Designing a minibinder against DarP

The target is the dual-action ribosomal maturation protein DarP, from Betaproteobacteria.

Target sequence: MHDTNDEFEPPSKSQKKREMKDLQSLGDQLVKLSNEHLRTLDLPERLLDAVREAKRLTSWGAISRQSQYIGKLMREVDPTPIQALLDRLQGKSDEHSAWLHLLERTRERLLADDKALQELLSKHPQADAQYLRTLIRNARKERDEQKPPKNFRTLFQSLKELMPEPELPGKSKADDTEDDDE

Starting binder: PSEEALEEAERYGRRLDRFLARLREAREEVGDGSALAEILDDLINQTWDAILALKRWYQRVKRAMQ

This is the structural model for those sequences.
Amino acid sequence: MHDTNDEFEPPSKSQKKREMKDLQSLGDQLVKLSNEHLRTLDLPERLLDAVREAKRLTSWGAISRQSQYIGKLMREVDPTPIQALLDRLQGKSDEHSAWLHLLERTRERLLADDKALQELLSKHPQADAQYLRTLIRNARKERDEQKPPKNFRTLFQSLKELMPEPELPGKSKADDTEDDDE
Amino acid sequence: PSEEALEEAERYGRRLDRFLARLREAREEVGDGSALAEILDDLINQTWDAILALKRWYQRVKRAMQ
């Protein structure tokens, strides 16, 4: 079957153009990485210097030229470790978002269904049941009376304390900063 | 797209450049790991993407008009 010979066929002009655009996009994403993350990639010094320079530029002409230069340098490196880091960072961001959505869904259930509090208390025996009942009652009243959602927001903060973001082995403390910035 | 559109794109590009510079200045004043730092990093990254997208569009149109 002649389809089995495609692996020896040189890339088409369209395939080469797409591959260069993919490398260009990957280079643009390097500029968005923190210097700490960039150090983990063991990049050639020319590429690392070019990325650091891009982070300082504020002229759209210079930014565009530097981005193109980074794209050319990307042709000389293995993109696999770079893509792997970006994928891992996206996974951490997705986990954080999933945790926030869980808190939001839990709050909604507490306001909508009286049985939800008993389920929460059974899973979290350290919880202050009377305090949570008061917050839930007051949040419902605020909504019904179209008042500022003070207890609604306080209930969310209480849930964050009760259901903290899961830590992964080797996770840095920087990943836990969200609840401290009110 | 007209020559006027290209000139407007240049003006918007310079505005985005100034905005990016102010975001980077503000980011330097904020400690790592805060929620404000994360918001500023997001805005910086989005502004950078907008600048590149605008410049790439500008270059394509300019070449097409030549």

All the structures and binding effects that follow are computed rather than measured.

We begin with E10D+L52K, which is computed to be unfavorable against our baseline, the starting binder. Binder E10 rests on target W60, and binder L52 on target I63 and S67. The variant has no reliable pose. A shorter reach to the tryptophan or a charge beside the isoleucine could each be responsible.

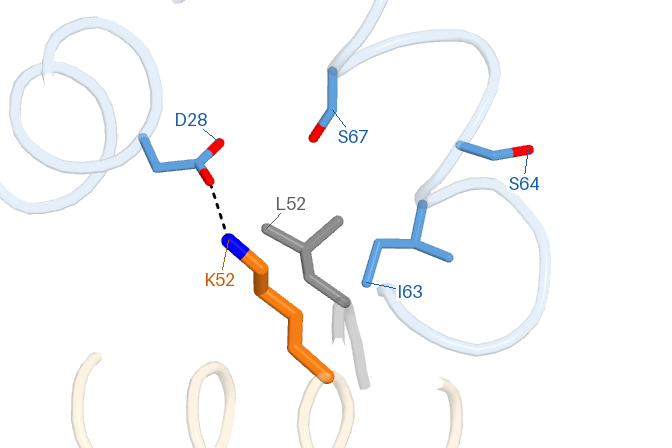
L52K near target D28, I63, S64 and S67, with the old side chain gray, the new one orange and target residues blue. The close-ups each come from a single predicted structure, whose polar contacts are dashed; the text counts only contacts that most of the models share.

Trial 2, A9F+R56L, is expected to give a weaker binder. Binder A9 only grazes target W60, but binder R56 makes a salt bridge to target D28 and a hydrogen bond to target S67. Leucine can make neither, a plausible cost, though with two substitutions and an uncertain pose we cannot assign blame.

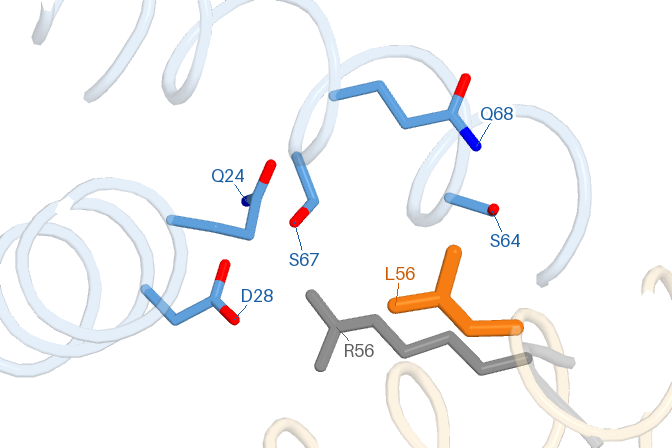
R56L laid onto the baseline pose, beside target Q24, D28, S64, S67 and Q68.

Trial 3 takes the same positions to A9D+R56K, and the computed effect is unfavorable. Lysine keeps the charge that pairs with target D28, but lacks arginine's reach and its broad hydrogen-bonding tip. Again the binder cannot be placed reliably, and the new aspartate may also matter.

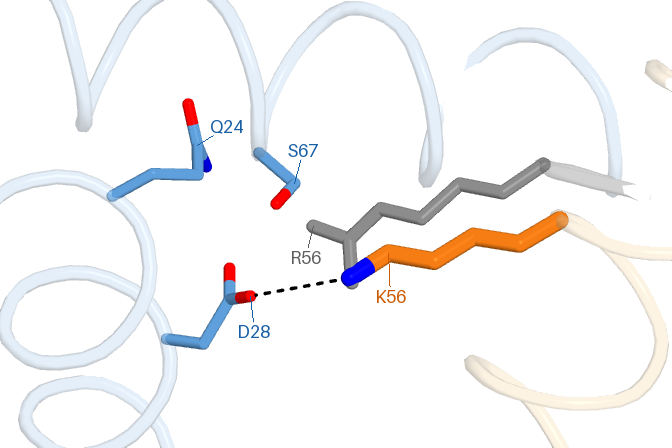
R56K with target Q24, D28 and S67.

With A9Y alone, trial 4 is expected to yield a weaker binder. The alanine hardly meets target W60, yet tyrosine leaves the pose uncertain. Perhaps a large ring fits poorly here, but the contacts do not tell us.

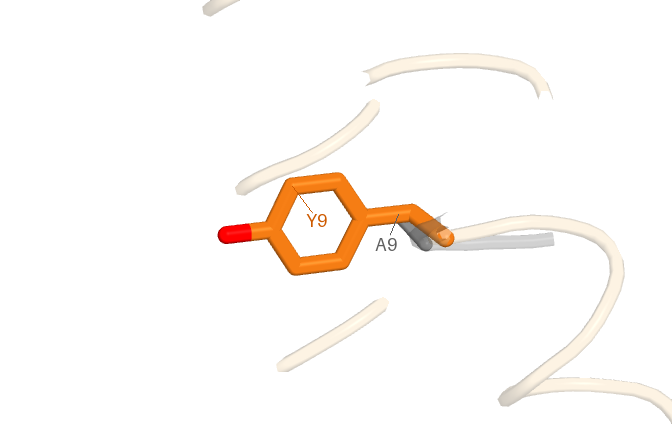
A9Y, with no target residue close enough to draw.

Trial 5, A9Q+L36A, is computed to be unfavorable. Binder L36 has no lasting contact with the target, and no dependable pose emerges for the variant. Trimming the leucine might loosen the binder's own fold, although every variant replacing A9 has fared worse, so the glutamine is also suspect.

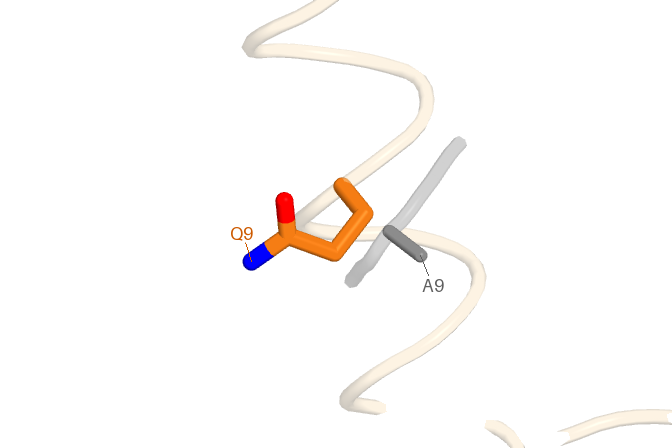
A9Q, with no target residue within drawing range.

In trial 6, A35S is computed to be about neutral. Neither alanine nor serine at this spot on the binder's second helix steadily engages the target, which may be why the added hydroxyl matters little. We keep the alanine.

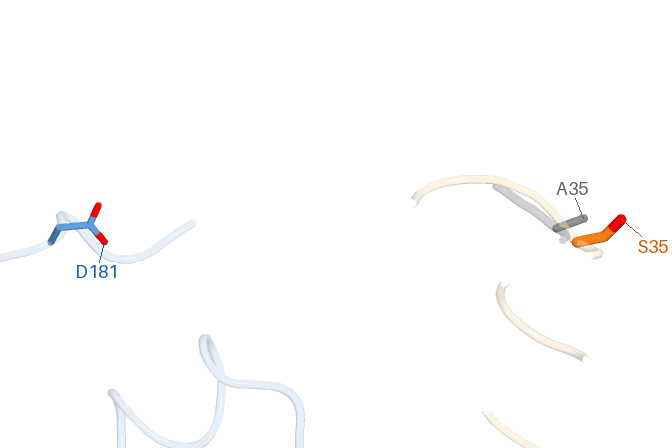
A35S with target D181.

Trial 7 is R24W, and we expect a weaker binder. From the first helix, binder R24 donates a hydrogen bond to the backbone of target K55. With tryptophan the pose is unresolved, possibly because a rigid ring cannot reach that backbone as a long, flexible arginine does.

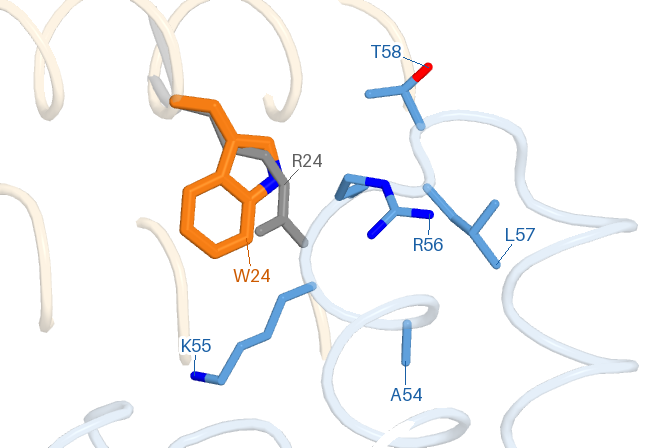
R24W laid onto the baseline pose, beside target A54 through T58.

W48H, in trial 8, is computed to be unfavorable. Binder W48 covers a nonpolar patch made of target V31, A54 and I63, whereas the histidine variant finds no convincing placement. A smaller, more polar ring is probably a poor partner for that surface.

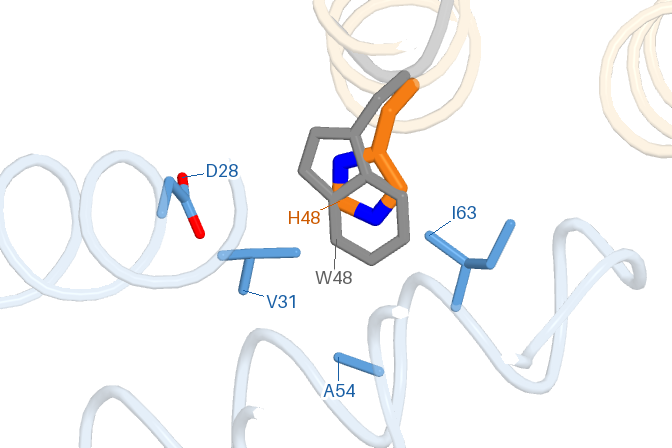
W48H laid onto the baseline pose, with target D28, V31, A54 and I63.

Trial 9 brings D17S, which is expected to make a much stronger binder. Binder D17 lies against target T58, S59 and W60 and hydrogen bonds to the W60 backbone. Serine keeps all of this except the T58 contact, so it may offer the same bond without the cost of burying a charge. Elsewhere, binder W48 gains a hydrogen bond to the backbone of target D28, and binder W48 and D49 settle against target K32. Binder L52 leaves target I63 and S67, and binder R56 loses its bond to S67. D17S enters the baseline.

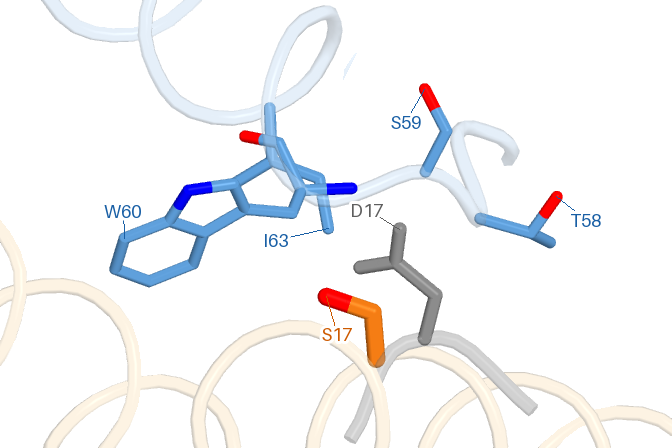
D17S with target T58, S59, W60 and I63.

For trial 10, L52F+L54K, the computed effect is unfavorable. Binder L52 now touches target D28, and phenylalanine adds target V31. Lysine at 54 still lies on target W60, but binder W48 loses its backbone hydrogen bond. Either the extra bulk or the charge replacing a hydrophobic side chain could outweigh the added contact.

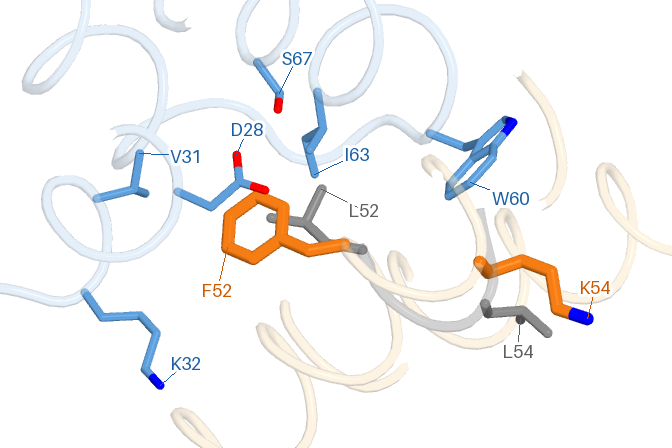
L52F+L54K with target D28, V31, K32, W60, I63 and S67.

Trial 11, E29R, is computed to be favorable. Neither side chain holds on to the target, so the effect appears indirect, perhaps through the binder's charge distribution. Binder S17 gains a hydrogen bond to the backbone of target T58, binder L20 meets that threonine, and binder R24 leans on target R56. In exchange, S17 gives up packing against target S59 and W60, and binder W48 its bond to target D28. We carry E29R forward with D17S.

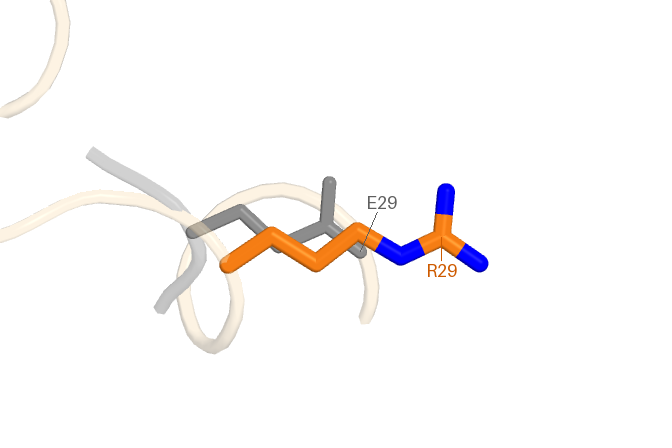
E29R, with no target residue near enough to show.

With K55F in trial 12, we expect a much weaker binder. Binder K55 lies along target W60 and S64, and so does phenylalanine. Binder L20 loses target T58, while binder W48 trades target D28 for A54. These shifts hardly explain so large a penalty, though lysine's flexibility and positive charge may suit the tryptophan ring.

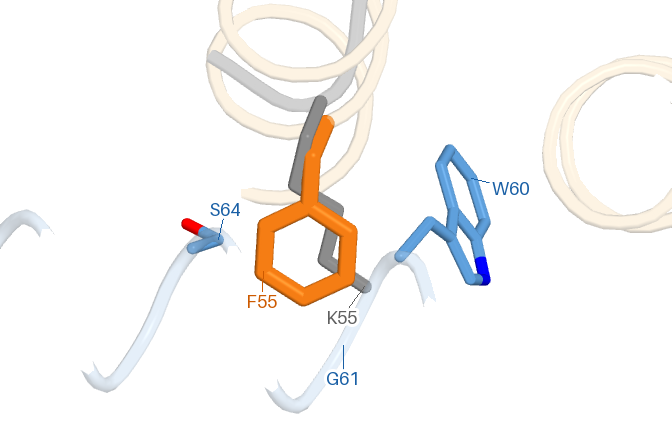
K55F with target W60, G61 and S64.

Trial 13 tests R56K by itself, and it is computed to be unfavorable. In the current baseline, binder R56 has both its salt bridge to target D28 and its hydrogen bond to target S67. Lysine merely brushes D28. Binder N45 also loses a bond to the backbone of target K32, and binder W48 again swaps D28 for A54. Positive charge alone seems insufficient without arginine's length and shape.

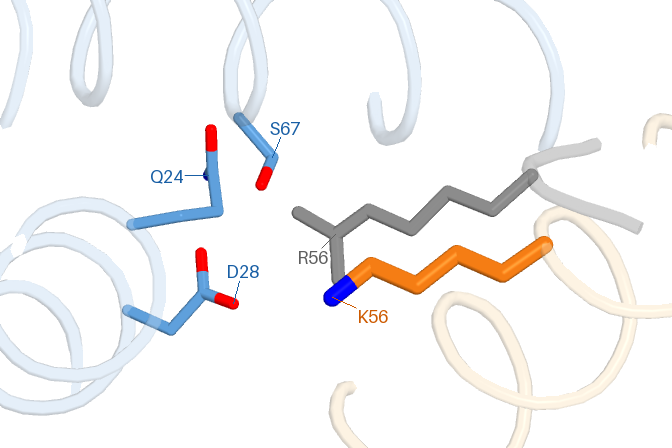
R56K beside target Q24, D28 and S67.

Trial 14, G13M+R14D, is computed to be strongly unfavorable. Methionine presses on target W60, which glycine only skimmed, and aspartate lightly touches target S59 and W60, where arginine had no stable contact. The binder shifts: its E10, L20 and R24 lose their packing on target W60, T58 and R56 respectively, although its S17 and W48 gain contacts. The methionine may wedge the first helix out of place, but we cannot separate that from the charge reversal.

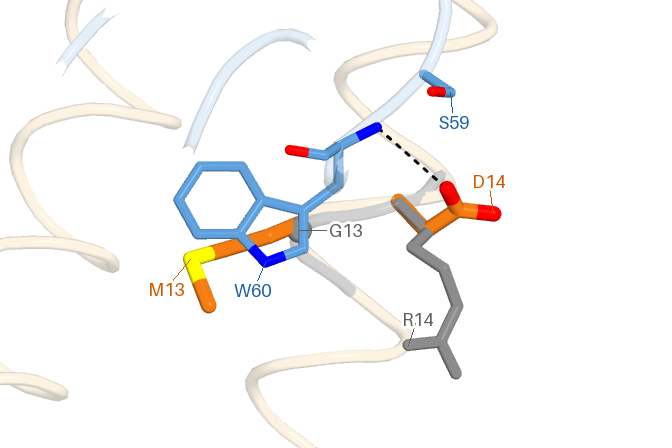
G13M+R14D near target S59 and W60, with the old binder laid onto the new pose.

A weaker binder is expected from I51V in trial 15. Binder I51 spans target W60 and I63, while valine, one carbon smaller, reaches only I63. The contacts exchanged on adding E29R also revert, including those gained at target T58. That extra carbon may help seat the binder against the tryptophan and its neighboring loop.

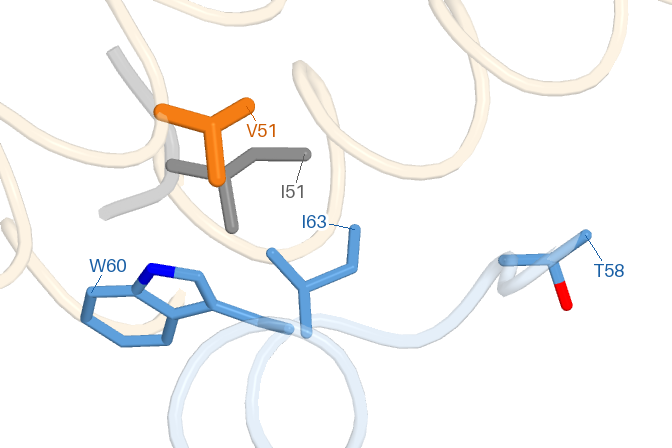
I51V with target T58, W60 and I63.

Trial 16 combines E25A+W48F and is expected to give a stronger binder. Binder position 25 has no persistent target contact either way. At 48, phenylalanine keeps target V31 and I63 and exchanges D28 for K32, while binder S17 regains target S59. A nonpolar ring may suit this patch where histidine did not, but E25A could share the credit. Both substitutions join the baseline.

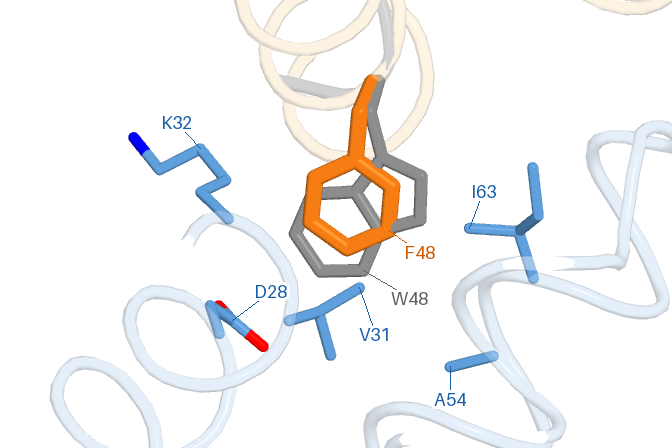
W48F with target D28, V31, K32, A54 and I63.

The best design overall is therefore D17S+E25A+E29R+W48F, which has a confidently modelled interface and is expected to be a much stronger binder than the starting one.

Final sequence: PSEEALEEAERYGRRLSRFLARLRAARERVGDGSALAEILDDLINQTFDAILALKRWYQRVKRAMQ

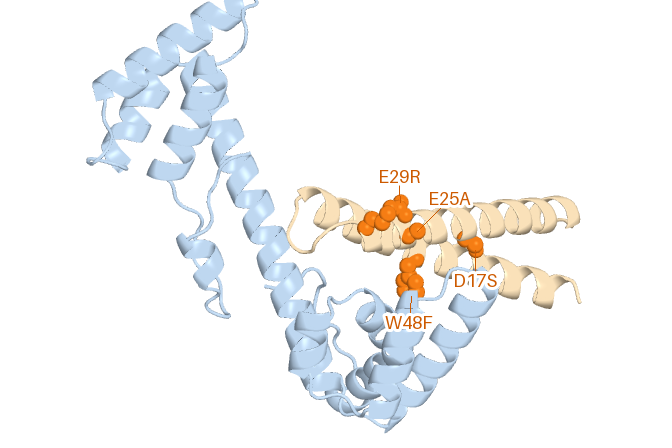
The whole final complex, with the target pale blue, the binder pale orange and side chains that differ from the start as orange spheres.

So what does DarP want from a binder? The predictions favor surrounding target W60 with binder E10, I51, L54, K55 and Y58, with isoleucine preferred to valine at 51 and lysine strongly preferred to phenylalanine at 55. Along the adjoining target loop, they favor hydrogen bonds to the backbone, from a small, neutral serine at binder position 17 and a long arginine at 24, while binder L20 and A21 rest on target T58.

On the binder's second helix, they favor a hydrophobic aromatic ring at 48 over target V31 and I63, and an arginine at 56 that reaches target D28 and S67. The best design also keeps leucine at 52, and N45 and D49 to hold target K32. Away from the contacts, arginine is preferred to glutamate at binder position 29.

The predictions argue against histidine at 48, lysine at 56, and large rings at 9 or 24. Less certainly, since these came in pairs, they discourage bulk at 13 with an acid at 14, and replacing the binder's leucines at 52 and 54.